# Designing a minibinder for a Rhodomicrobium response regulator

The target was a response regulator transcription factor from Rhodomicrobium.

Target sequence: MRLLVLDAPSSQRTPWISALKTDGFNFDRFNHLSDGKEAVAQMAYQMMLVDSRLPGGDAVGWLRDQRSVGVTTPFVLVTPAHDLEKRIRAFEYGADDCVIDTIDARELVAKVRAILRRAPMLKPGIVDAGNLRFDIEAREVSCASAMLALPRRELDILEHLMASFNRTVRRNFLETAAYGTFGEVCPNTIEVRMSRLRRALQQAGADVEIRTIRGVGYRLQPISSEQP

Starting binder: SREYLRHNRQYYLNVRLRLQNSEGLSAEQVYRRGMRSLRVLRHMVEQQAEDMSPEDLRESRRFVRLLDRFIRRLYRQMRQ

Predicted complex (target, then binder):
Amino acid sequence: MRLLVLDAPSSQRTPWISALKTDGFNFDRFNHLSDGKEAVAQMAYQMMLVDSRLPGGDAVGWLRDQRSVGVTTPFVLVTPAHDLEKRIRAFEYGADDCVIDTIDARELVAKVRAILRRAPMLKPGIVDAGNLRFDIEAREVSCASAMLALPRRELDILEHLMASFNRTVRRNFLETAAYGTFGEVCPNTIEVRMSRLRRALQQAGADVEIRTIRGVGYRLQPISSEQP
Amino acid sequence: SREYLRHNRQYYLNVRLRLQNSEGLSAEQVYRRGMRSLRVLRHMVEQQAEDMSPEDLRESRRFVRLLDRFIRRLYRQMRQ
Repeated sequence: MRLLVLDAPSSQRTPWISALKTDGFNFDRFNHLSDGKEAVAQMAYQMMLVDSRLPGGDAVGWLRDQRSVGVTTPFVLVTPAHDLEKRIRAFEYGADDCVIDTIDARELVAKVRAILRRAPMLKPGIVDAGNLRFDIEAREVSCASAMLALPRRELDILEHLMASFNRTVRRNFLETAAYGTFGEVCPNTIEVRMSRLRRALQQAGADVEIRTIRGVGYRLQPISSEQP
Repeated sequence: SREYLRHNRQYYLNVRLRLQNSEGLSAEQVYRRGMRSLRVLRHMVEQQAEDMSPEDLRESRRFVRLLDRFIRRLYRQMRQ
């Protein structure tokens, strides 16, 4: 689990950083918006904590830009209590939460956990997509109640596609989630694994398909009765 | 344990690939972007230093040096 933390260079965030580390979060921390943009251009993050007073540009404008191109990475804005207008704009542009800069570190960590837990319509640990069922704790997937055996990497990819059923998952997010922050991942490797995963789903009789969204990523969706 | 090293190596590889495929940019623009990317990598490595083994820290710092050399070499090549 890796977070992006963009905050002022002061140490006023030390209790938050300590609490995040104690709770087992990994993160990259920067004190300038341009460095955060550079990091996001190169790496995938599961969530962003962004101080509204961050030097180097307009954090709320950056949120809007990301949302306008379909990026849904969770985004929490940190503001001074008196800046109500900025909090309102942040929510209007699609922030997942806004917190005041004096929030207790334990409350912040609780909010971070709540946001990173999908607020599922289903019980935690089980994800359904069509006739597929993924037991997250057991690391097992079934199709029409029959066990579907997949290599570990294909299983990791399928988990993320199922969790975002009918929504496009960015290519670099799948690469990072499936292979961690490092490895031998290259663009060709993800295509090979997708081909293998498609074949396995077809052979198992899945009622869902993986669609390539050219230039963006992949989407698990119902097999359409309307022809492509 | 090894996640920081993996993260730092992947960042290095991604930057290297991106800079090599920077069609339409001047040598100066490539150098400026490369140096920003280098600064970010160096920052990440040093921010995580106490959380890495000495071996992993040494290897992460090597990626910083390799990226620096790569950017400077690429800049010189583009100016020819």

Every structure and binding outcome here was computed, and none was measured in an experiment.

## Along the binder's first two helices

The first round changed R to A at position 16, in helix 1, and predicted binding was essentially unchanged. R16 had no steady partner, while the alanine touched target F173 in a shifted pose. The starting design remained the running best.

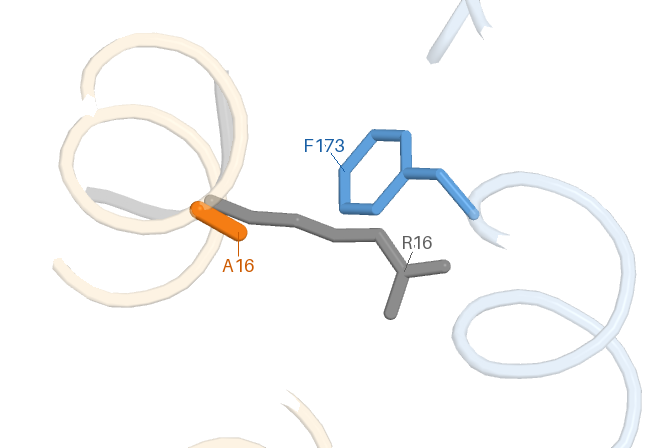
R to A at position 16 beside target F173, with the old side chain gray, the new one orange and the target blue. Dashes in these pictures mark polar contacts in a single prediction; only those that persist from model to model count as bonds in the text.

Round two changed H to I at position 43, in helix 2, and predicted binding improved. The histidine had leaned against target F30 and hydrogen-bonded to the backbone of target R29. Isoleucine kept only the F30 contact, suggesting that a nonpolar neighbor suited this aromatic ring. Elsewhere, binder V40 reached target A39, binder R39 settled against target D35, and binder Y11 lost its hydrogen bond to target E38. I43 was carried forward.

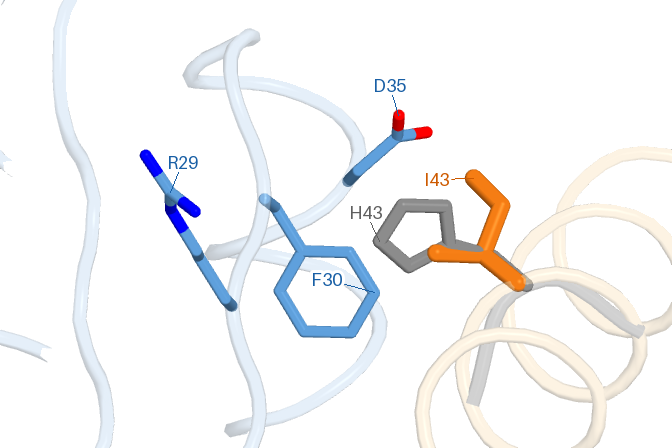
H to I at position 43, with target R29, F30 and D35.

## Around target M43 and E38

Round three paired H to W at position 7 with S to A at position 37, leaving predicted binding about the same. In helix 1, tryptophan kept histidine's contacts with target R2, D28 and M43 and added Y45, but lost the hydrogen bond to R2. In helix 2, alanine touched target E38 without serine's hydrogen bond. Gains and losses may have cancelled as the pose shifted, and neither substitution was kept.

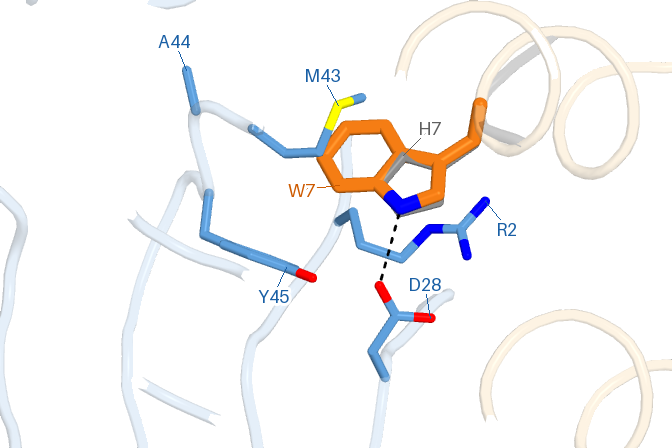
H to W at position 7, with target R2, D28, M43, A44 and Y45.

In round four, Y to V at position 11 greatly reduced predicted binding and was dropped. The tyrosine, in helix 1, had lain across target Q42 and M43, whereas valine reached only M43. It was probably too short to cover that surface.

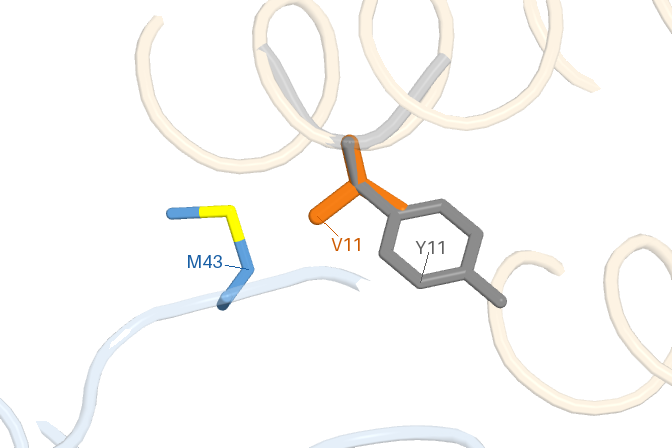
Y to V at position 11, with target M43.

Round five tried Y to F at position 11 and R to K at position 39. Predicted binding hardly moved, so the running best stood. Phenylalanine still covered target Q42 and M43, and lysine, in helix 2, preserved the salt bridge to target D35. Set beside the valine result, this suggested that the ring at position 11 mattered more than its hydroxyl.

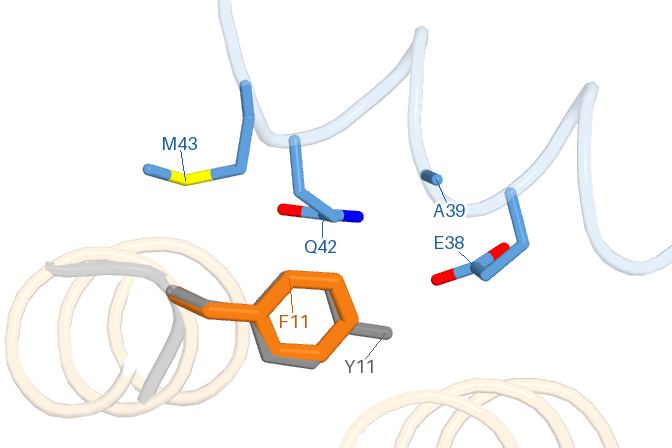
Y to F at position 11, with target E38, A39, Q42 and M43.

With H to K at position 7 and R to F at position 36, round six sharply reduced predicted binding. The binder could not be placed reliably, and the pair was discarded. H7 had hydrogen-bonded to target R2 and D28, while R36, in helix 2, had rested against target E38. A new positive charge near R2, or one fewer near E38, might have been responsible.

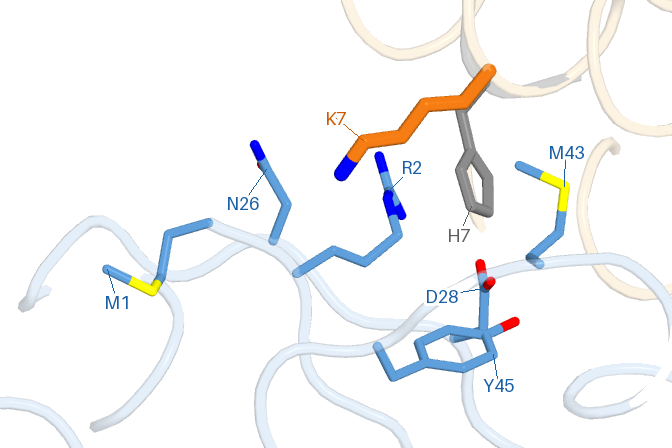
H to K at position 7, overlaid on the earlier pose near target R2, D28, M43 and Y45.

Round seven combined H to W at position 7 with Q to E at position 77. Predicted binding improved, and both joined the running best. The larger ring again extended to target Y45 while retaining contact with R2 and M43 and a hydrogen bond to D28. Position 77, in helix 3, had no steady partner before or after. Tryptophan offered the more visible explanation, but it was never tested alone.

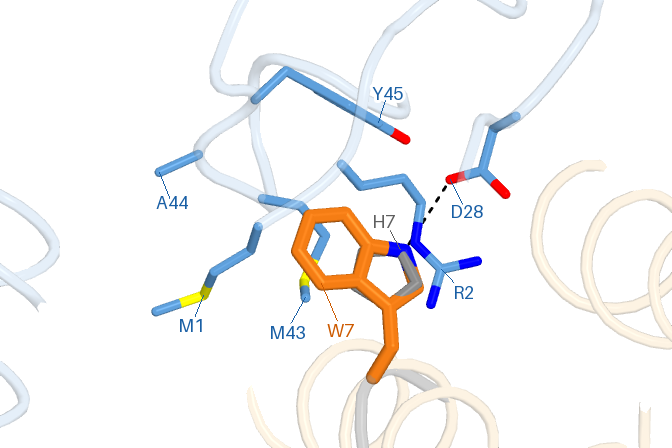
H to W at position 7, with target M1, R2, D28, M43, A44 and Y45.

## Target Q42 and the middle of helix 1

Round eight brought N to G at position 14 and S to T at position 37, and predicted binding fell steeply. N14 had hydrogen-bonded to the backbone of target Q42, which glycine only grazed. Threonine met target E38 without serine's hydrogen bond, and in the shifted pose binder Q48 lost its bond to target D28. Glycine may also have loosened the helix. Neither substitution survived.

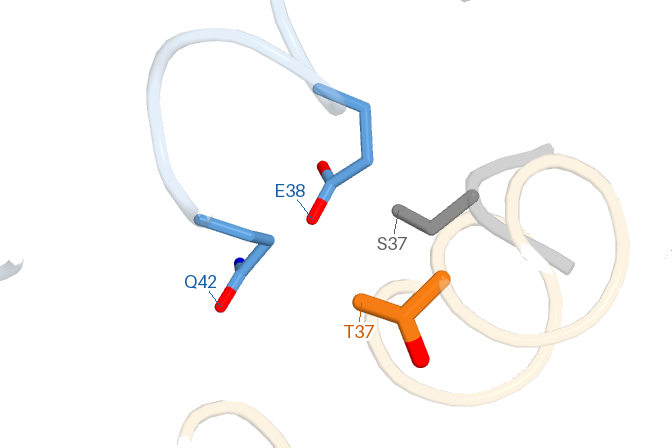
S to T at position 37, with target E38 and Q42.

In round nine, L to I at position 13 and R to E at position 16 left predicted binding roughly unchanged. Neither position had held a steady contact. After the pose shifted, both touched target F173, I13 also met target H160 and A177, and binder R9 formed a salt bridge with target D156. These contacts outside the main site brought no evident benefit, and the pair was set aside.

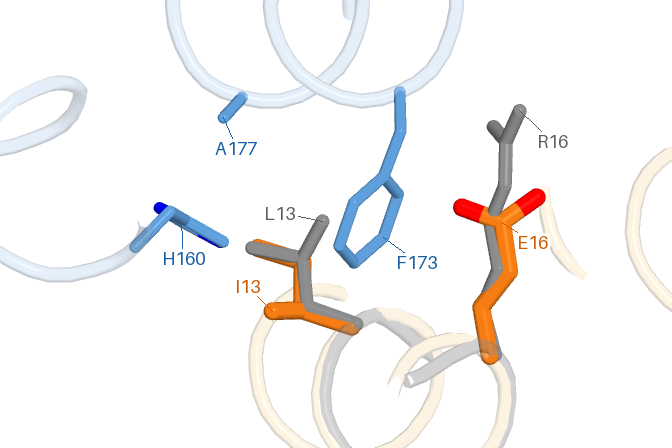
L to I at position 13 and R to E at position 16, with target H160, F173 and A177.

Round ten changed N to F at position 14 and L to M at position 17. Predicted binding was greatly reduced, so both were dropped. In a shifted pose, F14 met target G125, V127 and I136, while position 17 traded target F173 for V127 and A163. A phenyl ring cannot supply asparagine's hydrogen bond to target Q42, and the new nonpolar contacts apparently did not compensate.

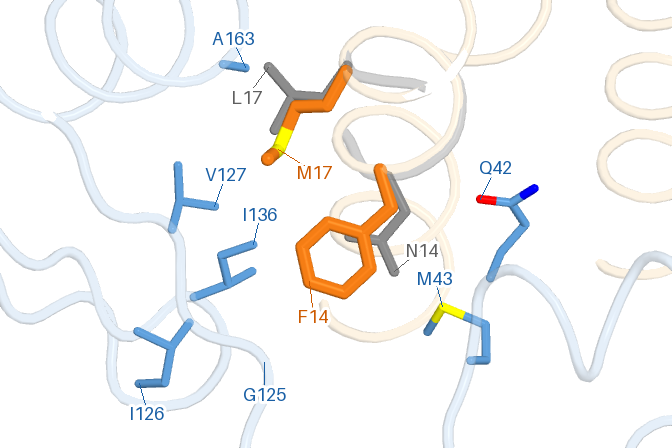
N to F at position 14 and L to M at position 17, with target residues including Q42, G125, V127, I136 and A163.

## The edge at target R2 and R29

Round eleven changed Y to N at position 4, Q to E at position 20 and Q to N at position 47. Predicted binding improved, and all were carried forward. Early in helix 1, Y4 had touched target R2 and hydrogen-bonded to N26; in the shifted pose, N4 bonded to R2 instead. N47, in helix 2, kept glutamine's bond to the backbone of target R29 with less packing, and position 20 still had no steady partner. The contacts did not reveal which substitution helped.

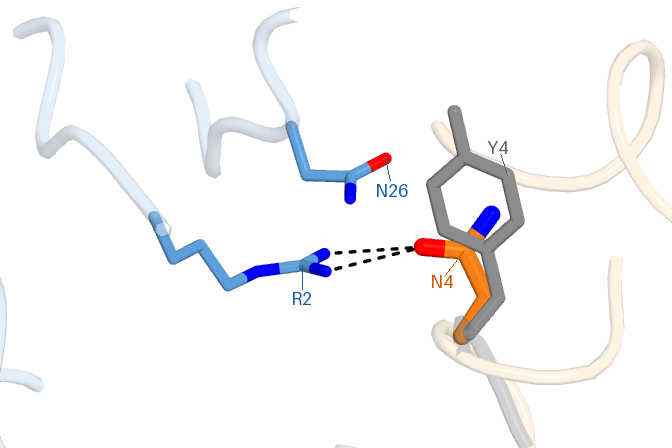
Y to N at position 4, with target R2 and N26.

## Along the target helix from D35 to Q42

Round twelve tried R to N at position 18, S to D at position 37 and I to Y at position 43. Predicted binding dropped sharply, no dependable pose emerged, and nothing was kept. R18, in helix 1, had only brushed target A41 and Q42. Aspartate may have repelled target E38, serine's former partner, and tyrosine may have crowded target F30.

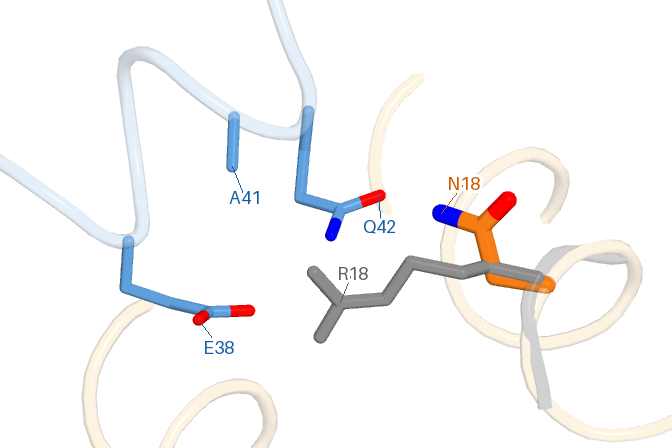
R to N at position 18, overlaid on the earlier pose near target E38, A41 and Q42.

In round thirteen, N to P at position 14 and R to Y at position 36 greatly reduced predicted binding and were discarded. Without a reliable pose, the cause stayed uncertain. R36 had scarcely reached target E38, whereas proline would remove the side-chain hydrogen bond to target Q42 and could kink helix 1.

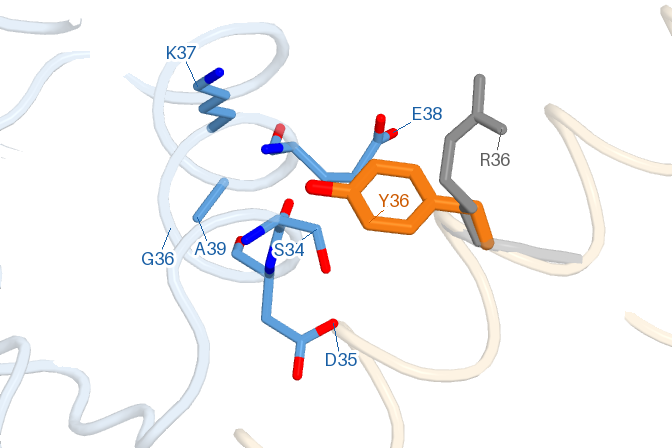
R to Y at position 36, overlaid on the earlier pose near target S34 through A39.

Round fourteen changed R to Q at position 9, Q to E at position 10 and R to E at position 18, all in helix 1. Predicted binding was about unchanged, and the running best stood. Position 9 lost its faint touch on target F182, and position 10 stayed against target M43. E18 hydrogen-bonded to target Q42 but approached the negative E38, while in the shifted pose binder E50 gained a salt bridge to target K21. Attraction and repulsion may have balanced.

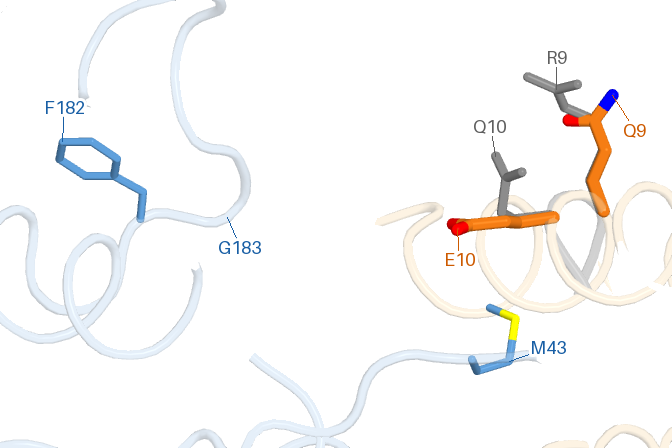
Q to E at position 10 and R to Q at position 9, with target M43, F182 and G183.

## Helix 2 over target F30

Round fifteen paired N to G at position 4 with V to M at position 40. Predicted binding was much reduced, and neither was kept. Glycine lost the hydrogen bond to target R2, although binder E3 gained a salt bridge there. Methionine kept valine's contacts with target F30, D35 and E38 but missed A39. Hydrogen bonds from binder E3 to target N26 and binder Q48 to target D28 also disappeared. Extra bulk in helix 2 or a looser helix 1 could have contributed.

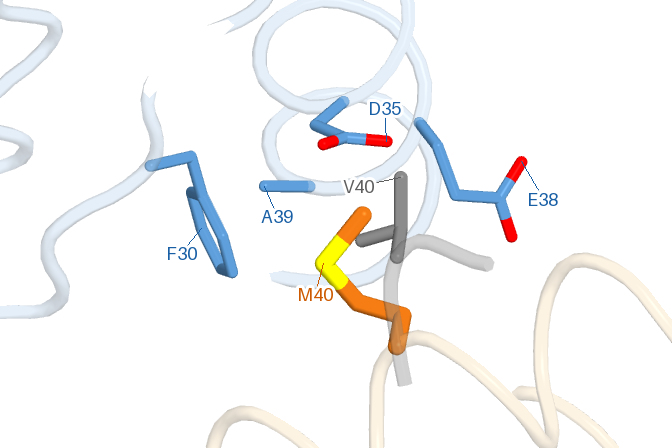
V to M at position 40, with target F30, D35, E38 and A39.

Round sixteen changed R to Q at position 36 and I to P at position 43, which reduced predicted binding. Glutamine made fuller contact with target E38 and proline still touched target F30, but binder R39 no longer nestled against target D35. Proline may have distorted helix 2, and the pair was dropped.

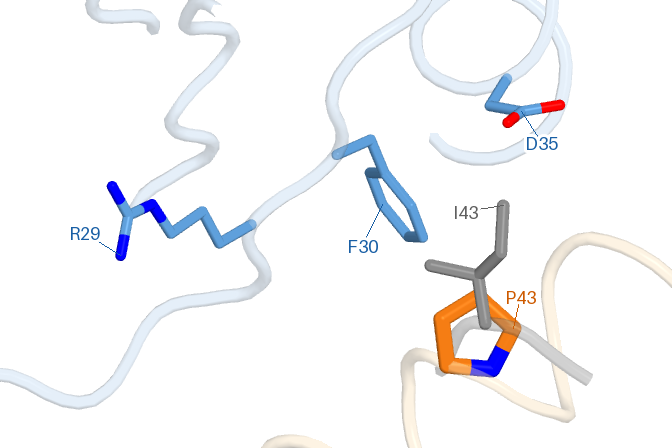
I to P at position 43, with target R29, F30 and D35.

## The whole interface

The overall best came from round eleven and carried N4, W7, E20, I43, N47 and E77. Its predicted binding was greatly improved over the start, and its interface was modelled with confidence.

Final binder: SRENLRWNRQYYLNVRLRLENSEGLSAEQVYRRGMRSLRVLRIMVENQAEDMSPEDLRESRRFVRLLDRFIRRLYREMRQ

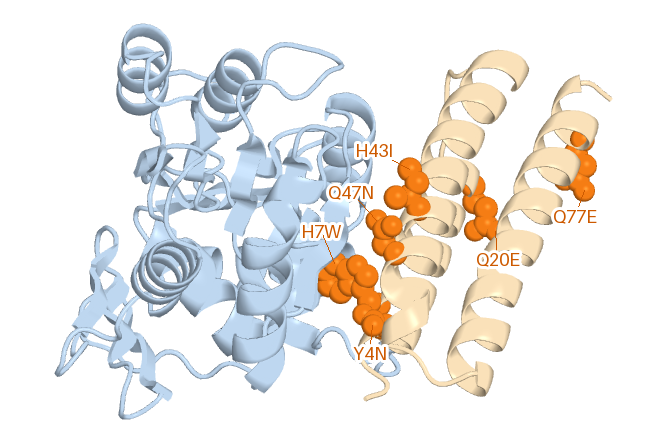
The final complex, with the target pale blue, the binder pale orange and side chains that differ from the start as orange spheres.

So what did this target want? On binder helix 1, the predictions favored aromatic rings at positions 7 and 11 around target M43, with asparagines at positions 4 and 14 hydrogen-bonding to target R2 and the Q42 backbone. On helix 2, they favored compact nonpolar V40 and I43 over target F30. Polar side chains surrounded these: S37 for target E38, a positive residue at 39 for D35, N47 for the R29 backbone and Q48 for D28. Only the preferences at positions 11 and 43 were backed by single substitutions.

The predictions disfavored shrinking position 11 to valine. They also went against combinations that put glycine or proline in the contacting helices, replaced N14, enlarged V40, or placed lysine at position 7 or aspartate at position 37, each near a like charge on the target.